The target is an acetyltransferase from Haemophilus, with this sequence: MCNKKTISLNELIENLGIEETQRFLTFFQCSRNPDVEKFLVQKAIRFEQASAASTHLILNENGQILAYYALSFKEIRIEASKTLWKKLSGGLGAGNILKVFLIGQIAKNEAISNNPINLSTILDDIYQQIYLAKRSVGGRVIVLECEDHPNLISHYQKHGFQLLQTVEDENQLKTMFIVPAFK

The starting design is a 91-residue helical minibinder: MKKFTYEEVENILMKVFSKYSSGIATVEMNLQAHRLYEELEDEEFDPEEAIELVKELFREVKRRAAERGKYDILSEEDVDRILRELKERLR

Modelled complex:
Amino acid sequence: MCNKKTISLNELIENLGIEETQRFLTFFQCSRNPDVEKFLVQKAIRFEQASAASTHLILNENGQILAYYALSFKEIRIEASKTLWKKLSGGLGAGNILKVFLIGQIAKNEAISNNPINLSTILDDIYQQIYLAKRSVGGRVIVLECEDHPNLISHYQKHGFQLLQTVEDENQLKTMFIVPAFK
Amino acid sequence: MKKFTYEEVENILMKVFSKYSSGIATVEMNLQAHRLYEELEDEEFDPEEAIELVKELFREVKRRAAERGKYDILSEEDVDRILRELKERLR
Repeated sequence: MCNKKTISLNELIENLGIEETQRFLTFFQCSRNPDVEKFLVQKAIRFEQASAASTHLILNENGQILAYYALSFKEIRIEASKTLWKKLSGGLGAGNILKVFLIGQIAKNEAISNNPINLSTILDDIYQQIYLAKRSVGGRVIVLECEDHPNLISHYQKHGFQLLQTVEDENQLKTMFIVPAFK
Repeated sequence: MKKFTYEEVENILMKVFSKYSSGIATVEMNLQAHRLYEELEDEEFDPEEAIELVKELFREVKRRAAERGKYDILSEEDVDRILRELKERLR
């Protein structure tokens, strides 16, 4: 029996209107990463309306936010061996500019006591959304950008992500990638 | 006669409501139930009072959905199922 439901932010806006959707988003808290909290509460509706990102909310049975993630596309300039480039590009083309799916935001809601959701569950939900998208527009590589903390990097590595060297390392974030096996 | 806090009524309501309702309807119910928390957090309800409160919440959810042109957010059949189960749980 499934206790969780995923709803897109666009779906909420269409059905509840902006004001009620905004009020709902204020129930999300993430003090350990204020930027992620600020994105959902203050920016996500604007980004959704501009089609700059697609935000999804994972809800428990009571309609409370357990976690959220925001997805988009981007180009990244990478530094890769020939072997890695072939893997990431699918064997096509030459160069160092890669078009990727971006997990721009991913966070668990701290406002929920004993929140049971884990990274594996959130990633599975993300992969389902990306699978649907790639069937229409192609795409192969998923990336995220995280702070350079060894425990955080190791946590993502345990879920199959690998470090990816990019040319533009000015923001002190580390880029990690995965090429998931879709079913 | 057993008494329930508003928080207990809300928790039971949301567990039953979500079984029969869309995710959108569940979010709307959560929002409307939350609006009443500050007003009702210090009150207690017997089972009959709790059911009447829930009926008021159903009406508010339907009213707000209708303002947005959404007339099928709660069917009468599902409302009846939810109320029957709530009466059992609130005894």

The target site includes a helical surface bearing hydrophobic Leu12, Leu16, Phe24 and Phe27, polar Asn15, and charged Glu20 and Arg23. It also takes in a strand carrying Lys5 and Ile7, and a loop from Asn60 to Gln64.

Every structure and outcome here is computed, and none is measured. Each mutant makes replacements in the parent, meaning the best binder so far, and only a helpful mutant is carried forward.

What happens with glycine in place of Ser18, glutamine in place of Arg35 and serine in place of Arg64?

Prediction: The combination is harmful. In the parent, Ser18 hydrogen-bonds to target Lys5 and Glu61, and both arginines form salt bridges with target Glu20. The mutant cannot be placed reliably, perhaps because it removes those positive charges while glycine loosens the first helix.

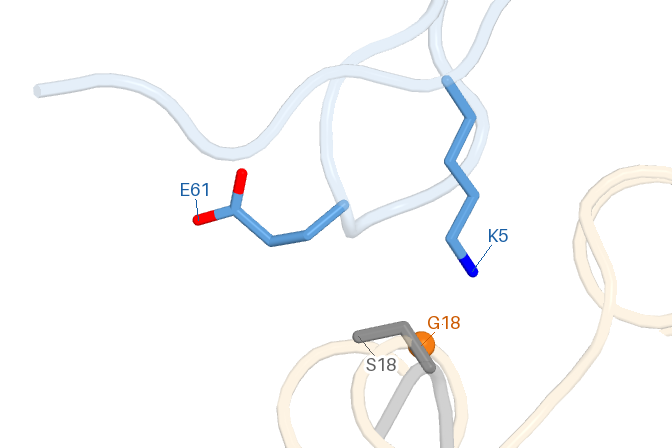
Glycine in place of Ser18 near target Lys5 and Glu61, with old side chains gray, new ones orange and target residues blue. In every panel, a dashed line is a polar contact in that particular model; the discussion ignores those that don't recur across predictions.

What about methionine in place of both Ser18 and Leu31?

Prediction: This pair is very harmful. Leu31 rests against target Phe24 and Phe27 in the parent, but no dependable complex emerges now. Methionine is also hydrophobic, so its shape there, or its bulk at position 18, may be responsible.

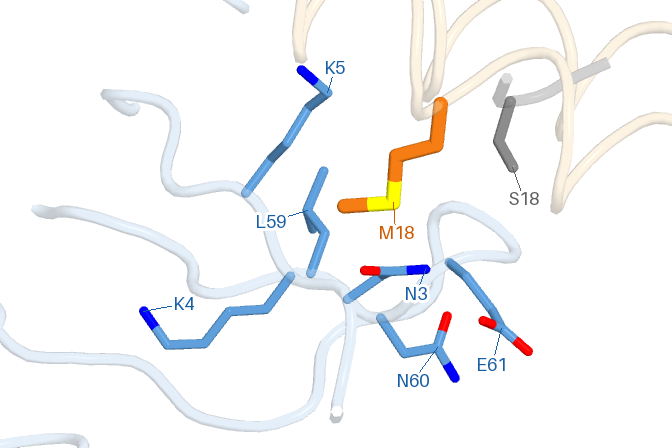
Methionine in place of Ser18, beside target Lys5 and Glu61.

Suppose we put asparagine in place of Gly23, arginine in place of Leu31 and glutamate in place of Arg64?

Prediction: The effect is severely harmful, leaving the binder's position uncertain. Gly23 only grazes the target strand in the parent. The other replacements would bring charge against the target's phenylalanines and turn attraction to its Glu20 into repulsion.

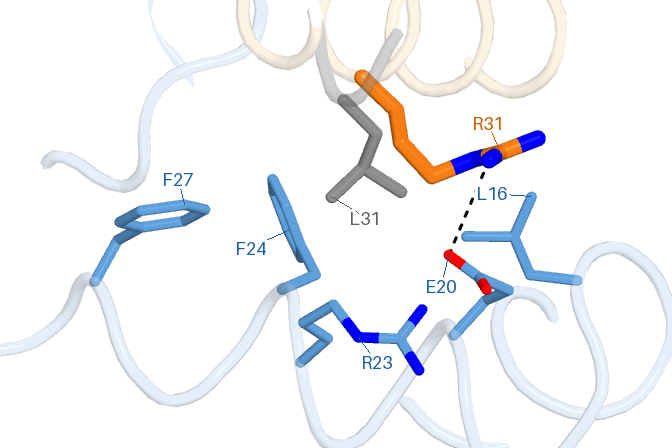
Arginine in place of Leu31, near target Arg23, Phe24 and Phe27.

How does the binder fare with alanine in place of both Gly23 and Ile24, and phenylalanine in place of Asn30?

Prediction: Together these are helpful, and the mutant becomes the parent. Whereas Asn30 skims the target loop, Phe30 meets target Phe24, Phe27 and Gln64. Ala23 settles against target Lys5 and Ile7, while Ala24 keeps only target Asn15 from isoleucine's broader patch. Aromatic packing plausibly contributes, though no replacement is tested alone.

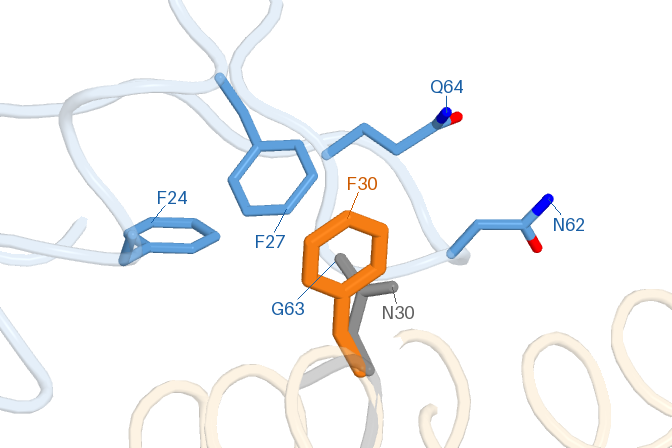
Phenylalanine in place of Asn30, with target Phe24, Phe27 and Gln64.

What follows from tyrosine in place of Ser18 and serine in place of Leu31?

Prediction: They are strongly harmful. Tyr18 spreads along the target's Asn3 to Lys5 and its loop. Ser31 makes a backbone hydrogen bond to target Arg23 but loses leucine's packing against target Glu20 and Phe24. New contacts, it seems, need not repay lost hydrophobic cover.

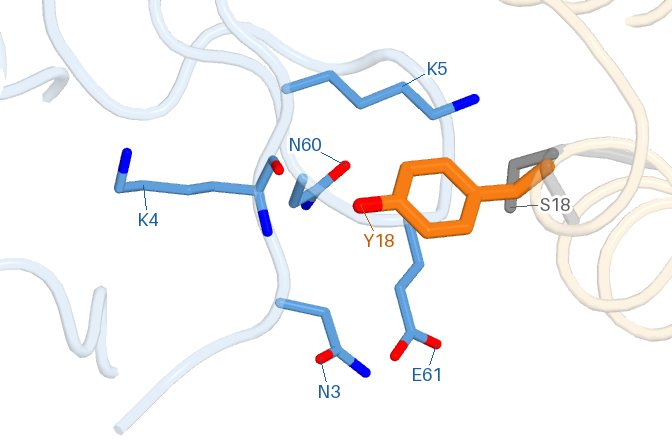
Tyrosine in place of Ser18, among target Asn3, Lys4, Lys5 and Glu61.

And phenylalanine in place of Val27, with aspartate in place of Glu28?

Prediction: The result is very harmful, with no trustworthy bound arrangement. Val27 nestles among target Leu12, Leu16 and Phe24, where a ring may not fit. Glu28 only brushes target Leu16, although aspartate could weaken the binder's helix.

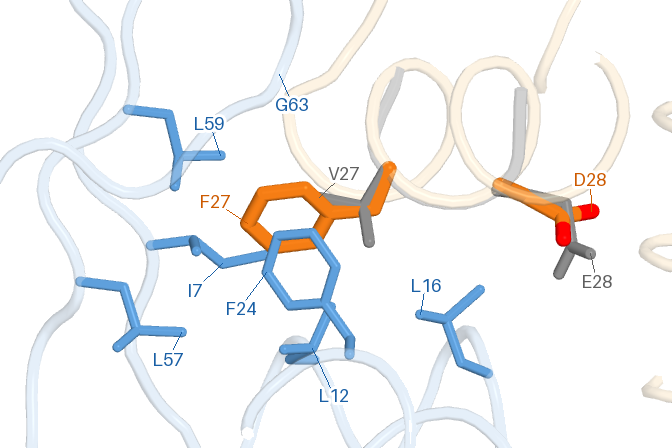
Phenylalanine and aspartate in place of Val27 and Glu28, near target Leu12, Leu16 and Phe24.

What should we expect from asparagine in place of Leu31, glutamate in place of Arg68 and arginine in place of Lys70?

Prediction: This set is highly harmful, and the complex becomes uncertain. In the parent, Arg68 lies against target Asn15 and Leu16, hydrogen-bonding to the former's backbone, while Lys70 is peripheral. Glutamate cannot donate that bond, and asparagine probably covers target Phe24 poorly.

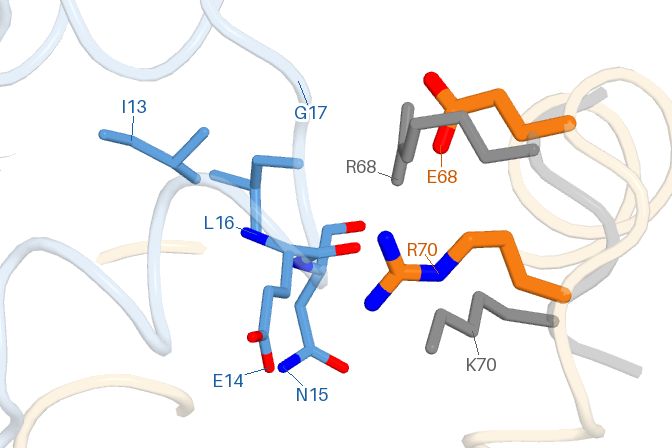
Glutamate and arginine in place of Arg68 and Lys70, overlaid on the parent's pose near target Asn15.

Where does glutamate in place of Lys15, with leucine in place of Ala24, leave us?

Prediction: The pair is harmful. Leu24 reaches target Ile7, Glu11 and Leu12 as well as Asn15, yet binder Val27 loses target Leu16, and binder Leu31 loses target Glu20. Added bulk may shift the helix. Binder position 15 also gives up its contact with target Glu61.

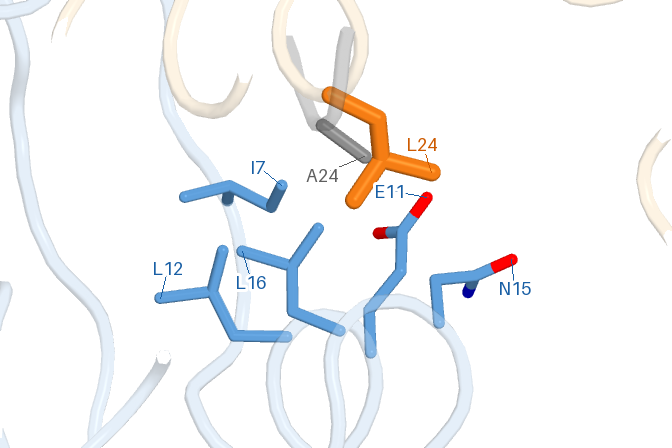
Leucine in place of Ala24, with target Ile7, Glu11, Leu12 and Asn15.

How about alanine in place of Val9, arginine in place of Phe30 and glutamine in place of His34?

Prediction: Collectively, they are harmful. Arg30 trades aromatic packing for a hydrogen bond to the backbone of target Asn62, and Gln34 scarcely reaches target Phe27, where histidine rested. Position 9 has no lasting contact either way, so the lost rings seem the likelier cause.

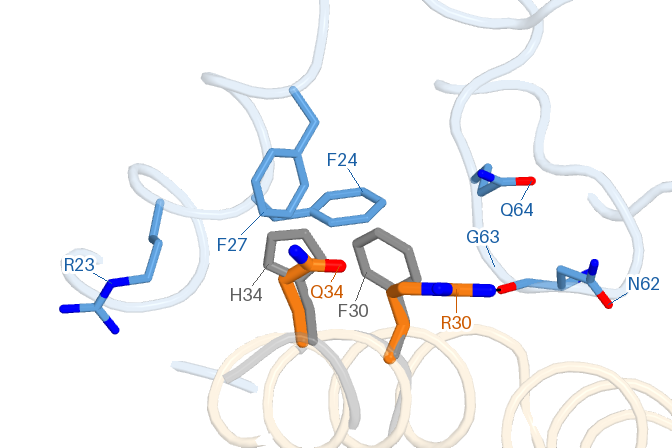
Arginine and glutamine in place of Phe30 and His34, near target Phe24, Phe27 and Asn62.

What comes of serine in place of Leu31 and tyrosine in place of Arg35?

Prediction: These are severely harmful, and no convincing complex forms. The mutant removes both leucine's cover of target Phe24 and a salt bridge to target Glu20. Either loss could matter.

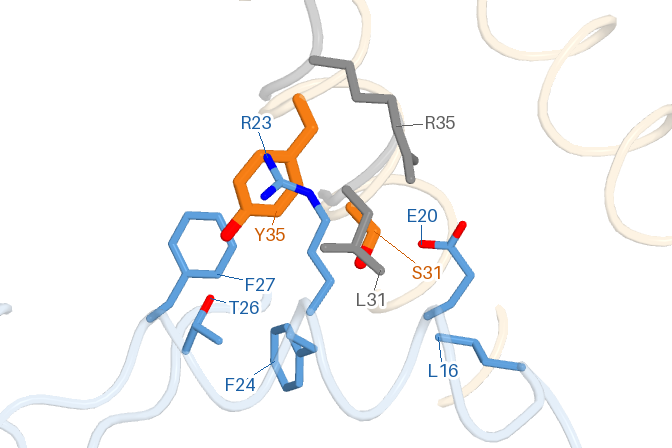
Serine and tyrosine in place of Leu31 and Arg35, overlaid on the parent's pose near target Glu20 and Phe24.

Does tyrosine in place of Phe30, with alanine in place of Arg68, change things?

Prediction: Yes, it is harmful. Tyr30 keeps phenylalanine's partners, whereas Ala68 loses the hydrogen bond to target Asn15 and the packing against target Leu16. That points toward position 68, without clearing tyrosine's hydroxyl.

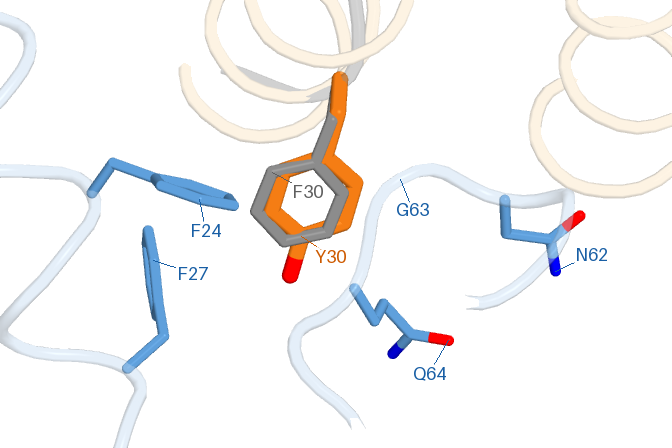
Tyrosine in place of Phe30, beside target Phe24, Phe27 and Gln64.

What if we have valine in place of Leu31 and threonine in place of Arg68?

Prediction: The outcome is harmful. Val31 still touches target Glu20 and Phe24, and Thr68 keeps the hydrogen bond, but arginine's packing along target Asn15 and Leu16 disappears. Both newcomers also branch near the backbone, which may suit helices less well.

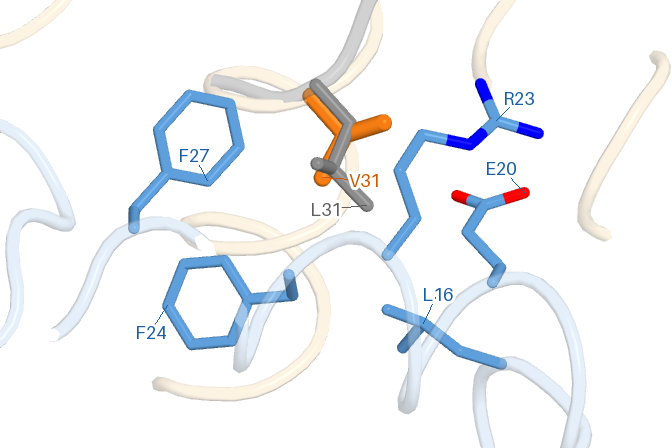
Valine in place of Leu31, with target Glu20 and Phe24.

How does arginine in place of Ser18 combine with tyrosine in place of Phe30?

Prediction: The pairing is very harmful, and the binder finds no reliable seat. Tyr30 retained its aromatic contacts in an earlier mutant, so suspicion falls on arginine, which would bring bulk and like charge beside target Lys5, where serine fits.

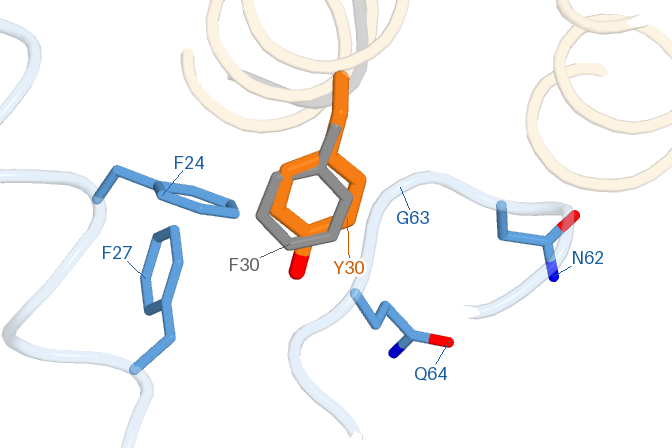
Tyrosine in place of Phe30, near target Phe24, Phe27 and Asn62.

What do isoleucine in place of Thr26 and alanine in place of Val27 do?

Prediction: They are helpful, giving a new parent. Ile26 leans on target Lys5, which threonine hardly reached, while Ala27 keeps target Phe24 but releases target Leu12 and Leu16. Binder Ser18 loses its hydrogen bond to target Glu61, and Ala23 its contact with target Lys5. The helix may sit more comfortably, but contacts alone do not explain the gain.

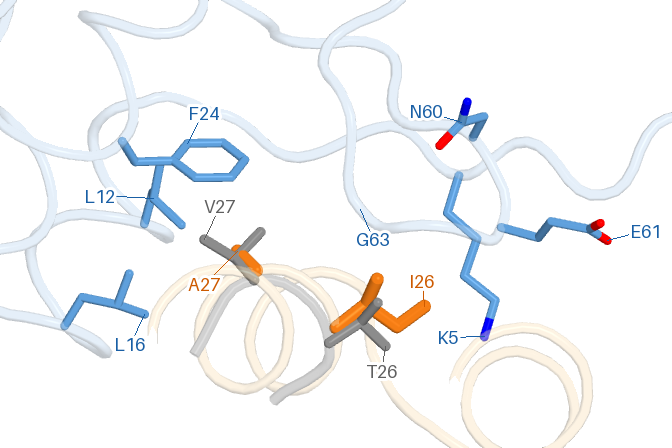
Isoleucine and alanine in place of Thr26 and Val27, with target Lys5 and Phe24.

What of glutamine in place of Ser21, glutamate in place of Ala23 and leucine in place of Ala27?

Prediction: This trio is strongly harmful, leaving no clear binding mode. In the parent, the backbone of Ser21 hydrogen-bonds to target Lys5, Ala23 meets target Ile7, and Ala27 meets target Phe24. Larger side chains may crowd this interface, with glutamate adding charge against a hydrophobic residue.

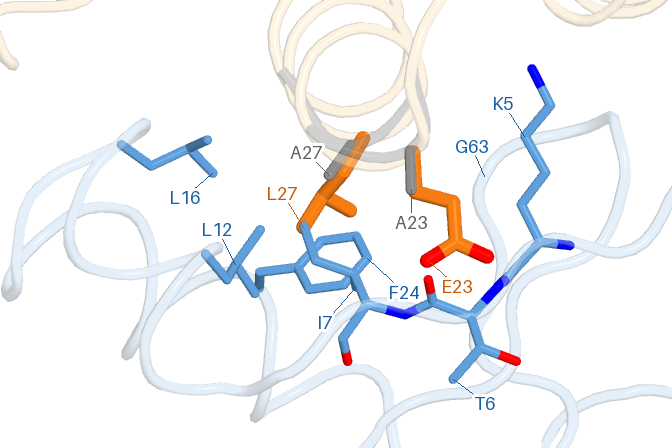
Glutamate and leucine in place of Ala23 and Ala27, overlaid on the parent's pose near target Ile7 and Phe24.

Suppose lysine stands in place of Tyr37, and leucine in place of Ala65?

Prediction: The change is helpful, and both replacements join the parent. From the third helix, Leu65 reaches target Asn15, which alanine did not, plausibly extending the packed surface. Position 37 has no persistent target contact before or after, though an indirect effect remains possible.

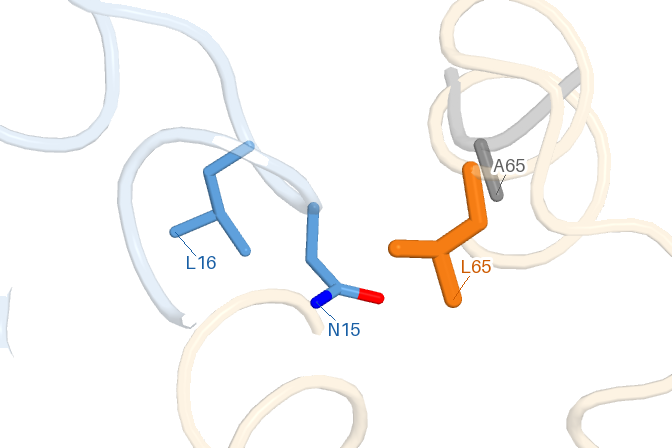
Leucine in place of Ala65, beside target Asn15 and Leu16.

What results from glycine in place of Lys15, alanine in place of Glu28 and methionine in place of Leu57?

Prediction: The set is helpful and is carried forward. Ala28 gives up most of glutamate's contact with target Leu16 but removes a negative charge near target Glu20, probably easing repulsion. Binder Phe30 also regains contact with target Gln64. Position 15 still only grazes target Glu61, and position 57 stays off the interface.

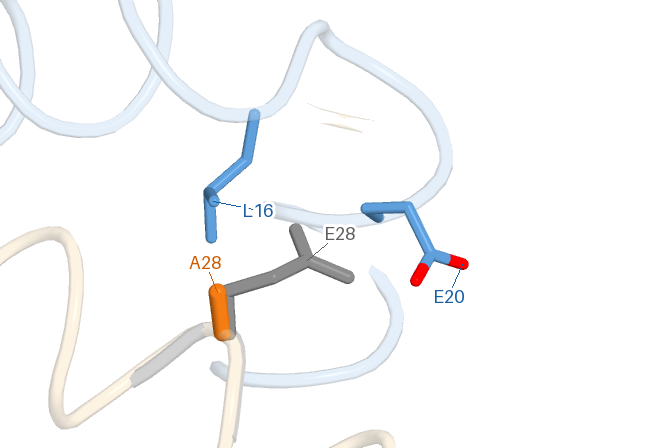
Alanine in place of Glu28, near target Leu16 and Glu20.

This mutant is the best design overall, predicted to be far better than the start: MKKFTYEEVENILMGVFSKYSSAAAIAAMFLQAHRLKEELEDEEFDPEEAIELVKEMFREVKRRLAERGKYDILSEEDVDRILRELKERLR

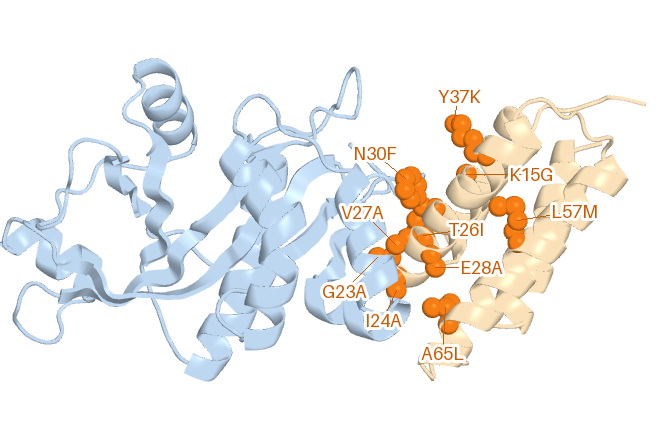
The final complex, with the target pale blue, the binder pale orange and side chains that differ from the start as orange spheres.

So what does this target want from a binder? Bearing in mind that replacements come in groups here, the predictions favor a second helix that covers target Phe24 and Phe27, using phenylalanine at 30, leucine at 31 and histidine at 34. They favor small side chains at 23, 24 and 27, isoleucine at 26 against target Lys5, and a neutral residue at 28. Around that core, binder Ser18 and Ser21 supply backbone hydrogen bonds to target Lys5, Arg35 and Arg64 pair with target Glu20, and Leu65 and Arg68 lie against target Asn15.

The predictions disfavor designs with bulk at 18 or 27, a polar or charged residue at 31, arginine at 30, a shortened side chain at 68, or the loss of the arginines facing target Glu20.